Side-chain changes in a minibinder against bacterial calpastatin

The target is bacterial calpastatin: MKDNISRFIKAQAGVYETALAEIKNGRKKSHWIWYIFPQLVNLGYSETAKYYGIKDMVEAKAYLANETLRQRLVEISNALLSLPKNDALEVMGSPDHLKLRSSMTLFALSDPECEVFRKVLDKYYEGRMDDKTVALLKNQEQGK

The starting binder is: GAEETLKATKEVLADLRALEAVLEENRHDKKALVKIADRFDELSMRFQDLQNIFRDQPLPPEARRELKKVVRQIARVDERMEEVMGEN

Co-folded model of the target and the binder:
Amino acid sequence: MKDNISRFIKAQAGVYETALAEIKNGRKKSHWIWYIFPQLVNLGYSETAKYYGIKDMVEAKAYLANETLRQRLVEISNALLSLPKNDALEVMGSPDHLKLRSSMTLFALSDPECEVFRKVLDKYYEGRMDDKTVALLKNQEQGK
Amino acid sequence: GAEETLKATKEVLADLRALEAVLEENRHDKKALVKIADRFDELSMRFQDLQNIFRDQPLPPEARRELKKVVRQIARVDERMEEVMGEN
Repeated sequence: MKDNISRFIKAQAGVYETALAEIKNGRKKSHWIWYIFPQLVNLGYSETAKYYGIKDMVEAKAYLANETLRQRLVEISNALLSLPKNDALEVMGSPDHLKLRSSMTLFALSDPECEVFRKVLDKYYEGRMDDKTVALLKNQEQGK
Repeated sequence: GAEETLKATKEVLADLRALEAVLEENRHDKKALVKIADRFDELSMRFQDLQNIFRDQPLPPEARRELKKVVRQIARVDERMEEVMGEN
């Protein structure tokens, strides 16, 4: 089942350092968006997007509770903050610049005390969260 | 070169437009929709490779215009896919 956090650890093995280096150099060059900046599963429909989609807030919090995944997400998000430019399309390319916004929205809502995710939204998206992610999470909360 | 990169960009645009048509024709076929979404990921990745080539080189104005057309078409296919997926 795809709610196993270990799928992210496996996917990132040997890839995370490449992703980090690309971001530090100001430009995503290879294809790793799904498991480095995951988003809610309802936002994608390809087999890859479904496999790496985060099911809900519980899984997003479980992702951040894993020390390796948390450290990596915080580190690469800080690398985004360090860049001299603030154009997500220039750094991530299309359509991954939209996936970054969705991912940062998810994790900012999952752990509001971790400031880095909101800071990425501030720098690249004028502080505006992804409306689709916010709506999906609100619907999940109200269905409790 | 610039000519080769421009040709590839035009091909991605044409393929995305064809994919949109296939999406509309198959909007009630869940198996086809997954394959269409997989193809969309392939085209998106191919476009990202082209964007990286363009960032390493000066762009002629025609290439810049074609890149913008692809960005808009990707957004359009993404929106239509979300709408169609919401119907199923």

Every structure and outcome here comes from a computer prediction, and none has been measured at the bench.

Round 1. For the binder carrying phenylalanine 47 to glutamate, the predicted association with the target is on par with the running best, our starting design. Both side chains, on the binder's second helix, only graze the target's Ser94, which may be why even a new charge matters little. Binder Ser44 also loses touch with target Pro95. We keep Phe47.

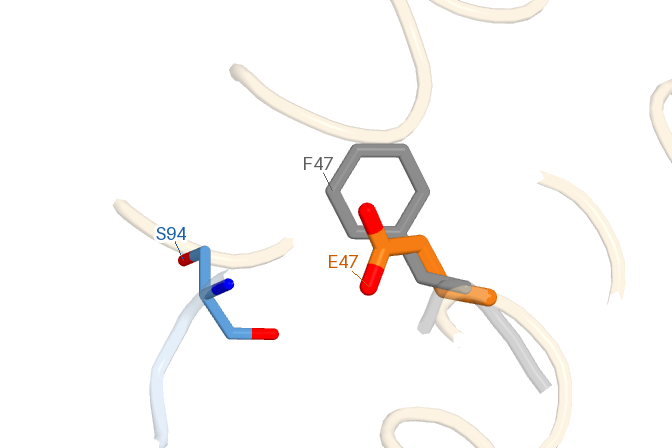
Phenylalanine 47 to glutamate beside target Ser94, with the old side chain in gray, the new one in orange and the target's residues in blue. Only one of the repeated predictions is pictured each time, with dashes for its possible hydrogen bonds; a bond that most other predictions lack is treated as absent in the text.

Round 2. The expected effect on affinity of glutamine 48 to lysine is detrimental. On the second helix, Gln48 hydrogen-bonds to the target's Lys28, His31 and Asp96 and to the backbone of Ser94. Lysine trades that network for contact with target His31 and a bond to the Met92 backbone, and brings its positive charge close to Lys28. An amide, able to both donate and accept hydrogen bonds, seems the better match, so Gln48 stays.

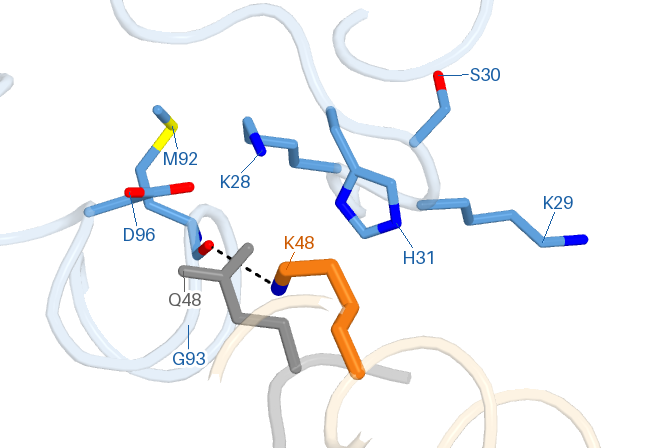
Glutamine 48 to lysine, with target Lys28, His31, Met92 and Asp96.

Round 3. For aspartate 49 to serine, modelled binding to the target is lower. The binder's Asp49 hydrogen-bonds to target His31, whereas serine hardly reaches that ring. Neighboring bonds rearrange too, but the simplest reading is that serine is too short for the job. We retain aspartate.

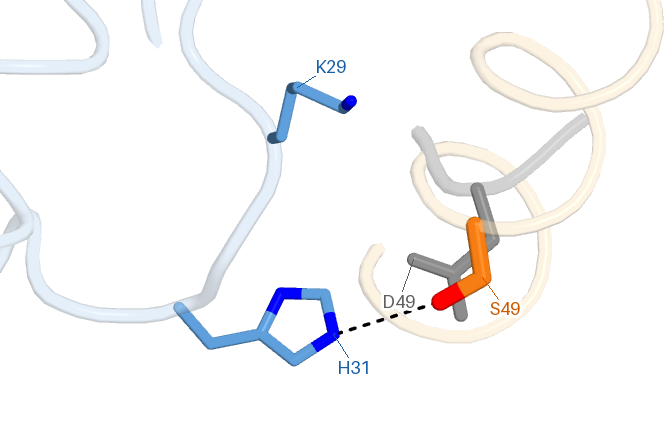
Aspartate 49 to serine, with target Lys29 and His31.

Round 4. With asparagine 52 to tyrosine, the computed association is disfavored relative to the running best. Asn52, a turn further along the helix, bonds to the backbone of target Lys28 and rests against Lys29. Tyrosine touches both lysines and bonds to the Lys28 side chain instead, while binder Gln48 loses its own bond to Lys28. The bulky ring may be disturbing its neighbor's network. Asn52 remains.

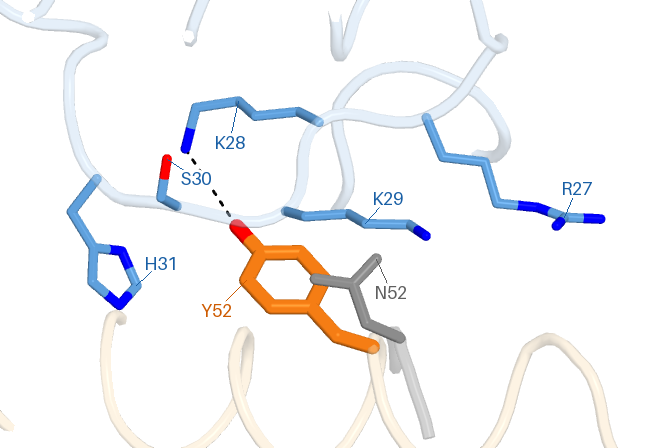
Asparagine 52 to tyrosine, with target Arg27, Lys28 and Lys29.

Round 5. From aspartate 49 to glutamate together with arginine 55 to glutamate, no effect on affinity is expected. Binder Glu49 preserves the bond to target His31. Late in the second helix, Glu55 turns a like-charge encounter with target Arg27 into a salt bridge, but gives up arginine's bonds to the backbone of target Leu89 and Glu90. Binder Gln48 also changes some partners. Gains and losses may cancel, and neither mutation is carried forward.

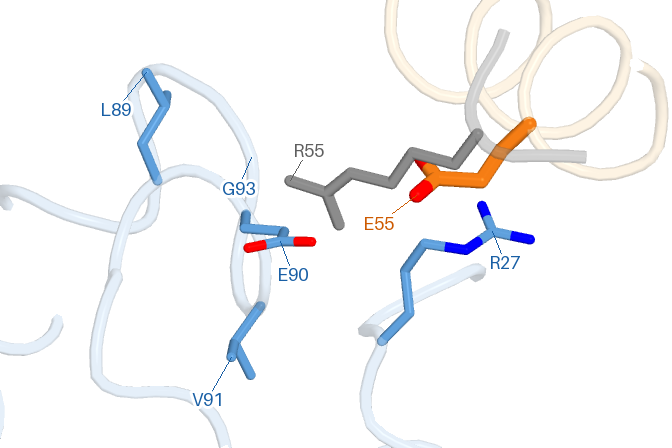
Arginine 55 to glutamate, with target Arg27, Leu89 and Glu90.

Round 6. For aspartate 41 to asparagine, predicted binding is much lower. Asp41, on the second helix, hydrogen-bonds to target Ser46. Asparagine touches that serine without bonding to it, and binder Ala37 loses contact with it as well. Since the shape hardly changes, we can infer that this spot needs the charged carboxylate, a strong acceptor for a hydroxyl group. Asp41 stays.

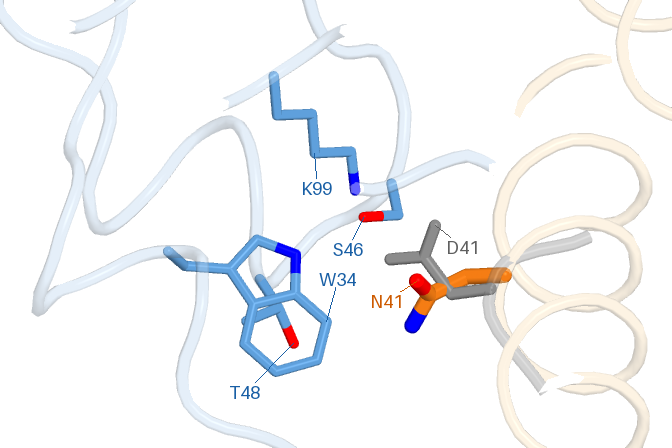
Aspartate 41 to asparagine, with target Trp34, Ser46, Thr48 and Lys99.

Round 7. For the binder carrying methionine 45 to arginine, association is predicted to be less favorable than for the running best. From the middle of the second helix, either side chain lies against the target's His31 and Trp34, so the contacts alone do not explain the drop. Perhaps those rings prefer a nonpolar neighbor to a charge that is costly to take out of water. We keep Met45.

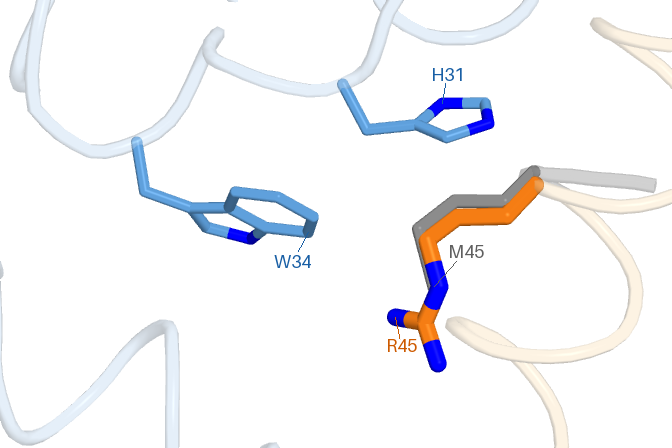
Methionine 45 to arginine, with target His31 and Trp34.

Round 8. Changing aspartate 56 to glutamine has no expected effect on affinity. Asp56, at the end of the second helix, forms a salt bridge with target Arg27, while glutamine finds no lasting partner on the target. The bridge appears dispensable, as ion pairs exposed to water often are. The running best is unchanged.

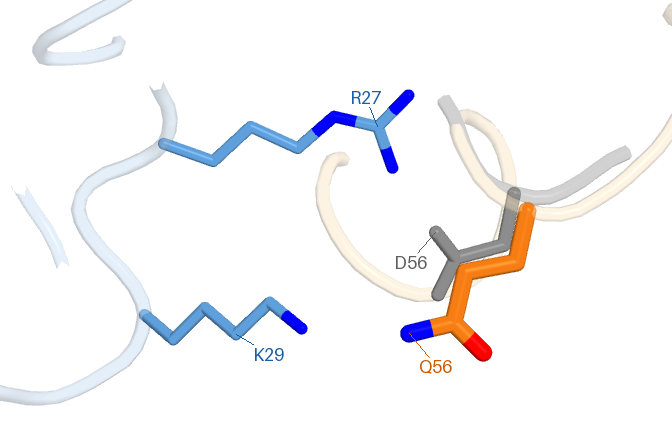
Aspartate 56 to glutamine, with target Arg27 and Lys29.

Round 9. For alanine 37 to serine, computed binding holds steady. Both residues nestle from the second helix against the target's Tyr45 and Ser46, suggesting there is room for a small hydroxyl but no reward for it. Farther away, binder Arg55 stops leaning on target Glu90. Ala37 is retained.

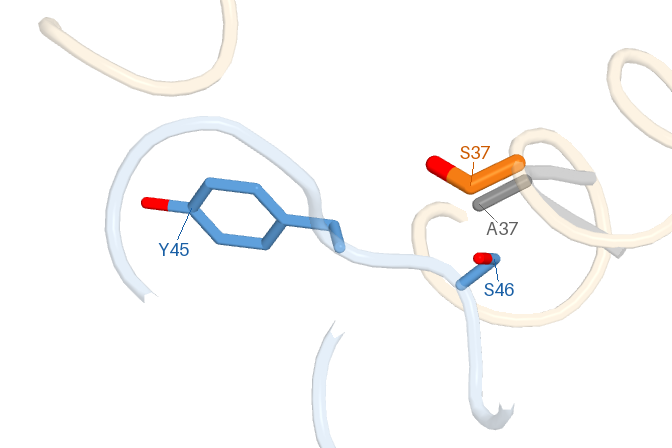
Alanine 37 to serine, with target Tyr45 and Ser46.

Round 10. For the binder carrying aspartate 38 to asparagine, the modelled association is favored over the running best. Old and new side chains both touch target Glu47 and hydrogen-bond to its backbone. With the contacts unchanged, charge is the likely explanation: asparagine keeps the bond without holding a negative charge beside a glutamate. This second-helix mutation enters the running best.

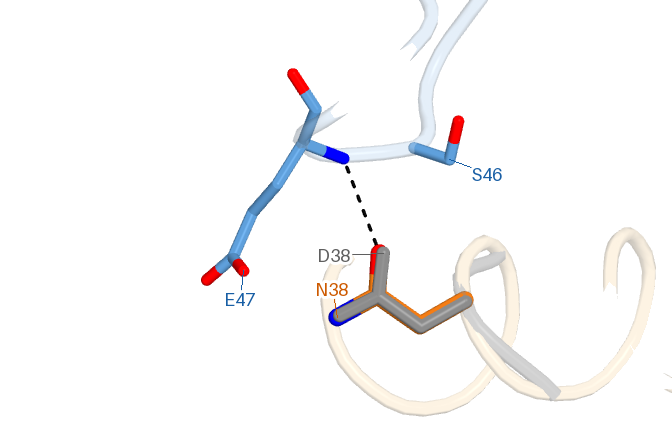
Aspartate 38 to asparagine, with target Ser46 and Glu47.

Round 11. We expect no effect on affinity from glutamate 82 to methionine. On the binder's third helix, Glu82 makes a salt bridge with target Lys132. Methionine gives up the bridge, still touches that lysine and also reaches target Leu43, while binder Val71 meets target Leu89. Nonpolar contact seems to make up for the ion pair and no more, so Glu82 stays.

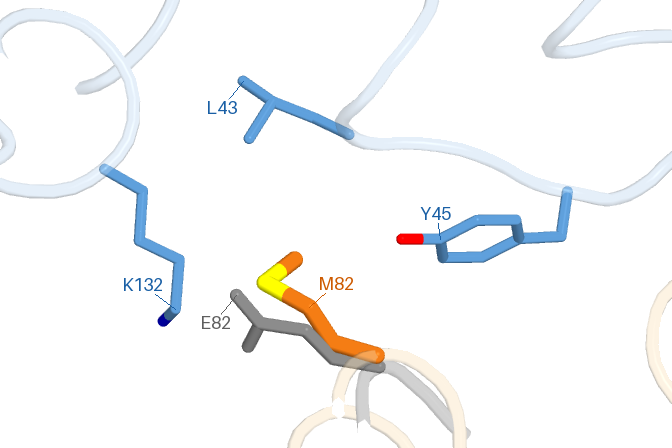
Glutamate 82 to methionine, with target Leu43, Tyr45 and Lys132.

Round 12. For phenylalanine 47 to asparagine with arginine 55 to tyrosine, predicted binding is steady. Position 47 still only brushes target Ser94. Tyr55 lies against target Arg27 without the repulsion and hydrogen-bonds to target Lys85. Meanwhile, binder Gln48 and Asn52 lose their respective bonds to target His31 and the Lys28 backbone, and binder Asp56 switches its salt bridge from Arg27 to Lys29. It looks like an even trade, and we adopt neither mutation.

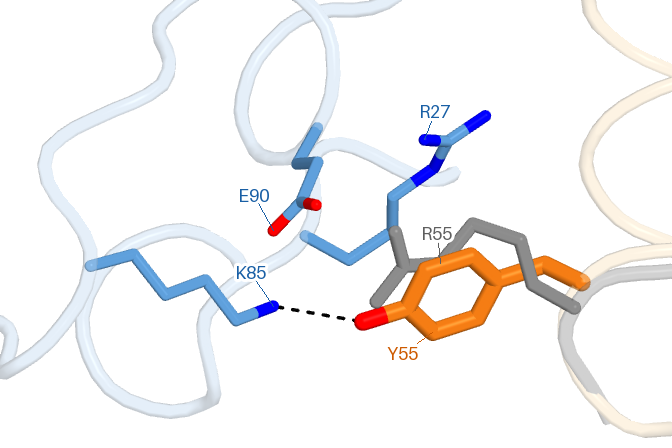
Arginine 55 to tyrosine, with target Arg27, Lys85 and Glu90.

Round 13. With methionine 81 to isoleucine and methionine 85 to asparagine, the computed association is favored over the running best. Both third-helix positions touch target Tyr45 before and after, and binder Asp41 gains contact with target Trp34. Shorter, less flexible side chains may settle more easily around the tyrosine, though we cannot tell which mutation is responsible. Both join Asn38 in the running best.

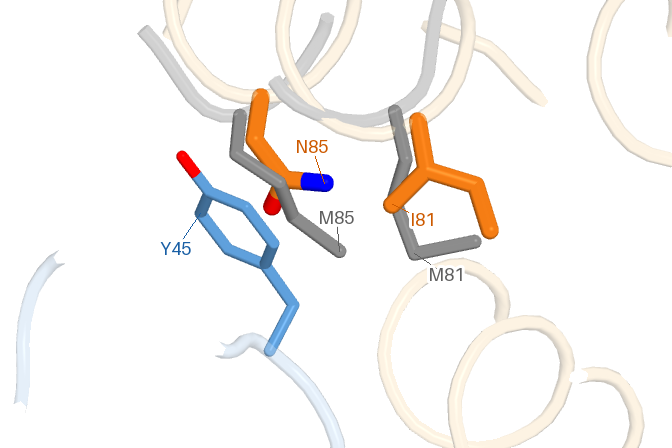
Methionine 81 to isoleucine and methionine 85 to asparagine, with target Tyr45.

Round 14. The predicted effect on affinity of aspartate 78 to methionine is detrimental. Asp78, on the third helix, has only glancing contact with target Leu98. Methionine reaches target Ser94, and the binder shifts on the target. Although new contacts form with target Tyr45 and Ser46, the binder's Val34, Ile74 and Ile81 come away from Glu47, Pro95 and Tyr45, respectively. The shift probably costs more than it brings, and we keep Asp78.

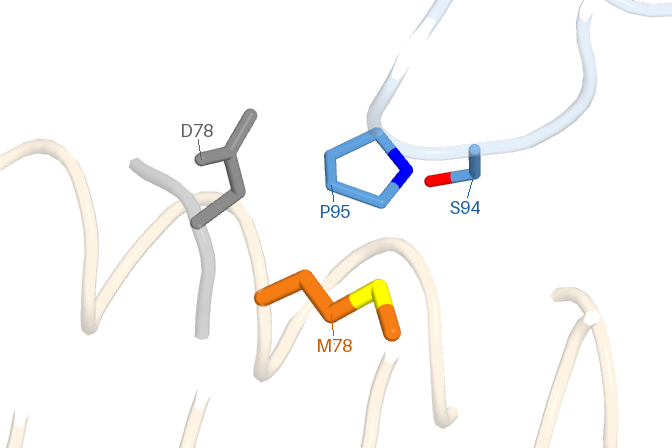
Aspartate 78 to methionine, with target Ser94 and Pro95 and the old binder overlaid on the new pose.

Round 15. For alanine 37 to leucine, modelled binding is far lower. Leucine still touches target Tyr45 but loses Ser46, and binder Asp41 parts from target Trp34. Since serine is tolerated here, size is the likely problem: a large, branched side chain may keep the helix from sitting close to the target's loop. Ala37 stays.

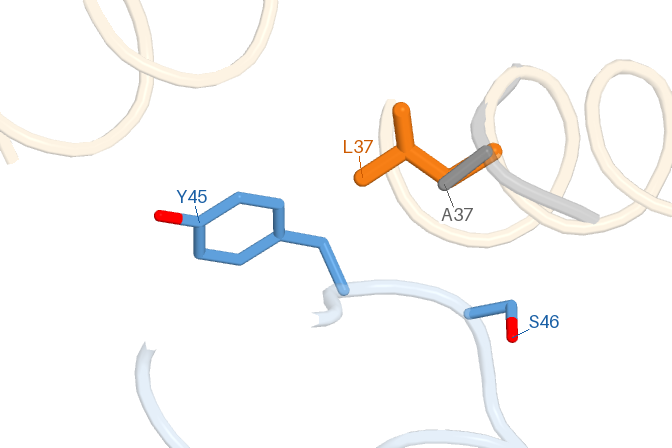
Alanine 37 to leucine, with target Tyr45 and Ser46.

Round 16. For the binder carrying valine 34 to tyrosine and asparagine 85 to tryptophan, the predicted association is disfavored relative to the running best. Early in the second helix, position 34 exchanges contact with target Glu47 for Lys50. Trp85 remains against target Tyr45, and binder Asp41 again loses target Trp34. Either large ring could be at fault, and neither is carried forward.

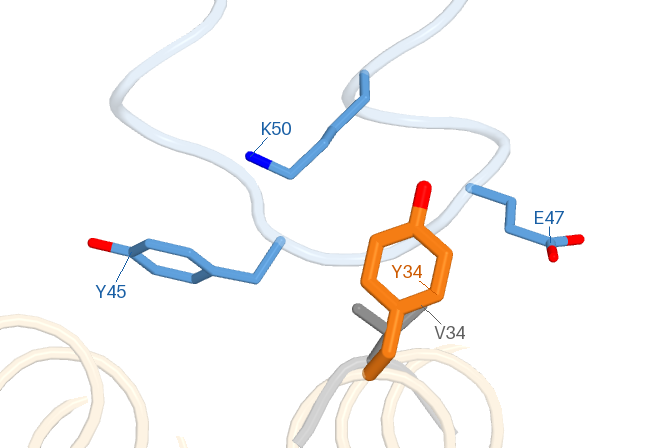
Valine 34 to tyrosine, with target Tyr45, Glu47 and Lys50.

Round 17. Taken alone, asparagine 85 to leucine has a detrimental effect on computed affinity. Both residues touch target Tyr45, and the contact between binder Asp41 and target Trp34 disappears once more, which need not be the cause. As leucine is only somewhat larger than asparagine, this position may prefer a compact polar group. We keep Asn85.

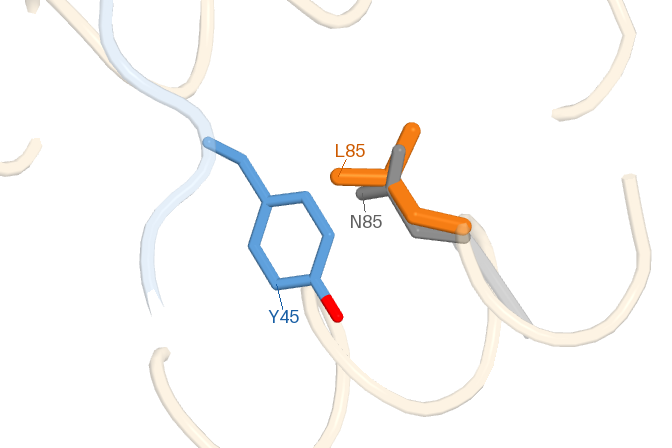
Asparagine 85 to leucine, with target Tyr45.

Round 18. For isoleucine 74 to histidine, predicted binding is higher. Both side chains meet target Pro95 from the third helix, but a flat ring may fit against proline better. Binder Phe47 and Gln51 now rest on target Ser94, and Gln48 touches Pro95 while giving up its bond to the Ser94 backbone. Binder Asp41 loses target Trp34 here too, so that contact is a poor guide to outcomes. His74 enters the running best.

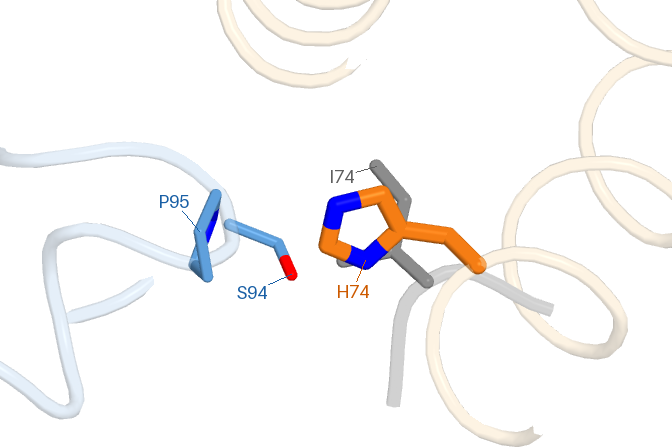
Isoleucine 74 to histidine, with target Ser94 and Pro95.

The best design of the series combines aspartate 38 to asparagine, isoleucine 74 to histidine, methionine 81 to isoleucine and methionine 85 to asparagine. In the predictions it ranks far above the start, and its interface is modelled with confidence.

Its sequence is: GAEETLKATKEVLADLRALEAVLEENRHDKKALVKIANRFDELSMRFQDLQNIFRDQPLPPEARRELKKVVRQHARVDERIEEVNGEN

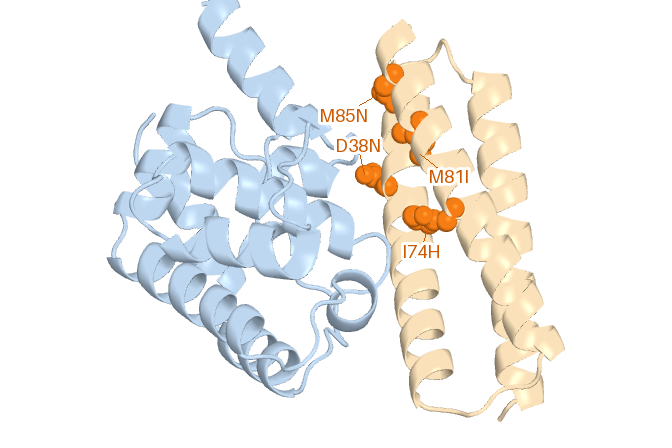
The whole final complex, with the target in pale blue, the binder in pale orange and the side chains that differ from the start as orange spheres.

So what does this target want? The predictions favor an interface carried mainly by the binder's second helix. Facing the target's Tyr45, Ser46 and Glu47, they favor a small residue at 37, a neutral amide at 38 and a carboxylate at 41. The same aspartate-to-asparagine mutation helps at 38 and hurts badly at 41, so each charge has to be judged by its neighbors. Further along, they favor methionine at 45 against target His31 and Trp34, glutamine at 48 for its hydrogen-bond network, an acidic side chain at 49 that reaches His31, and asparagine at 52 beside the target's Lys28 backbone.

On the third helix, they favor histidine at 74 against target Pro95, and the pairing of isoleucine 81 with asparagine 85 around target Tyr45. Binder positions 47, 55, 56 and 82 tolerate the mutations tried, although 55 is only ever changed alongside another position.

What the predictions most disfavor is bulk at binder position 37 and loss of the carboxylate at 41. They also argue against a positive charge at 45 or 48, serine at 49, tyrosine at 52, methionine at 78, leucine at 85, and large rings at 34 and 85 together.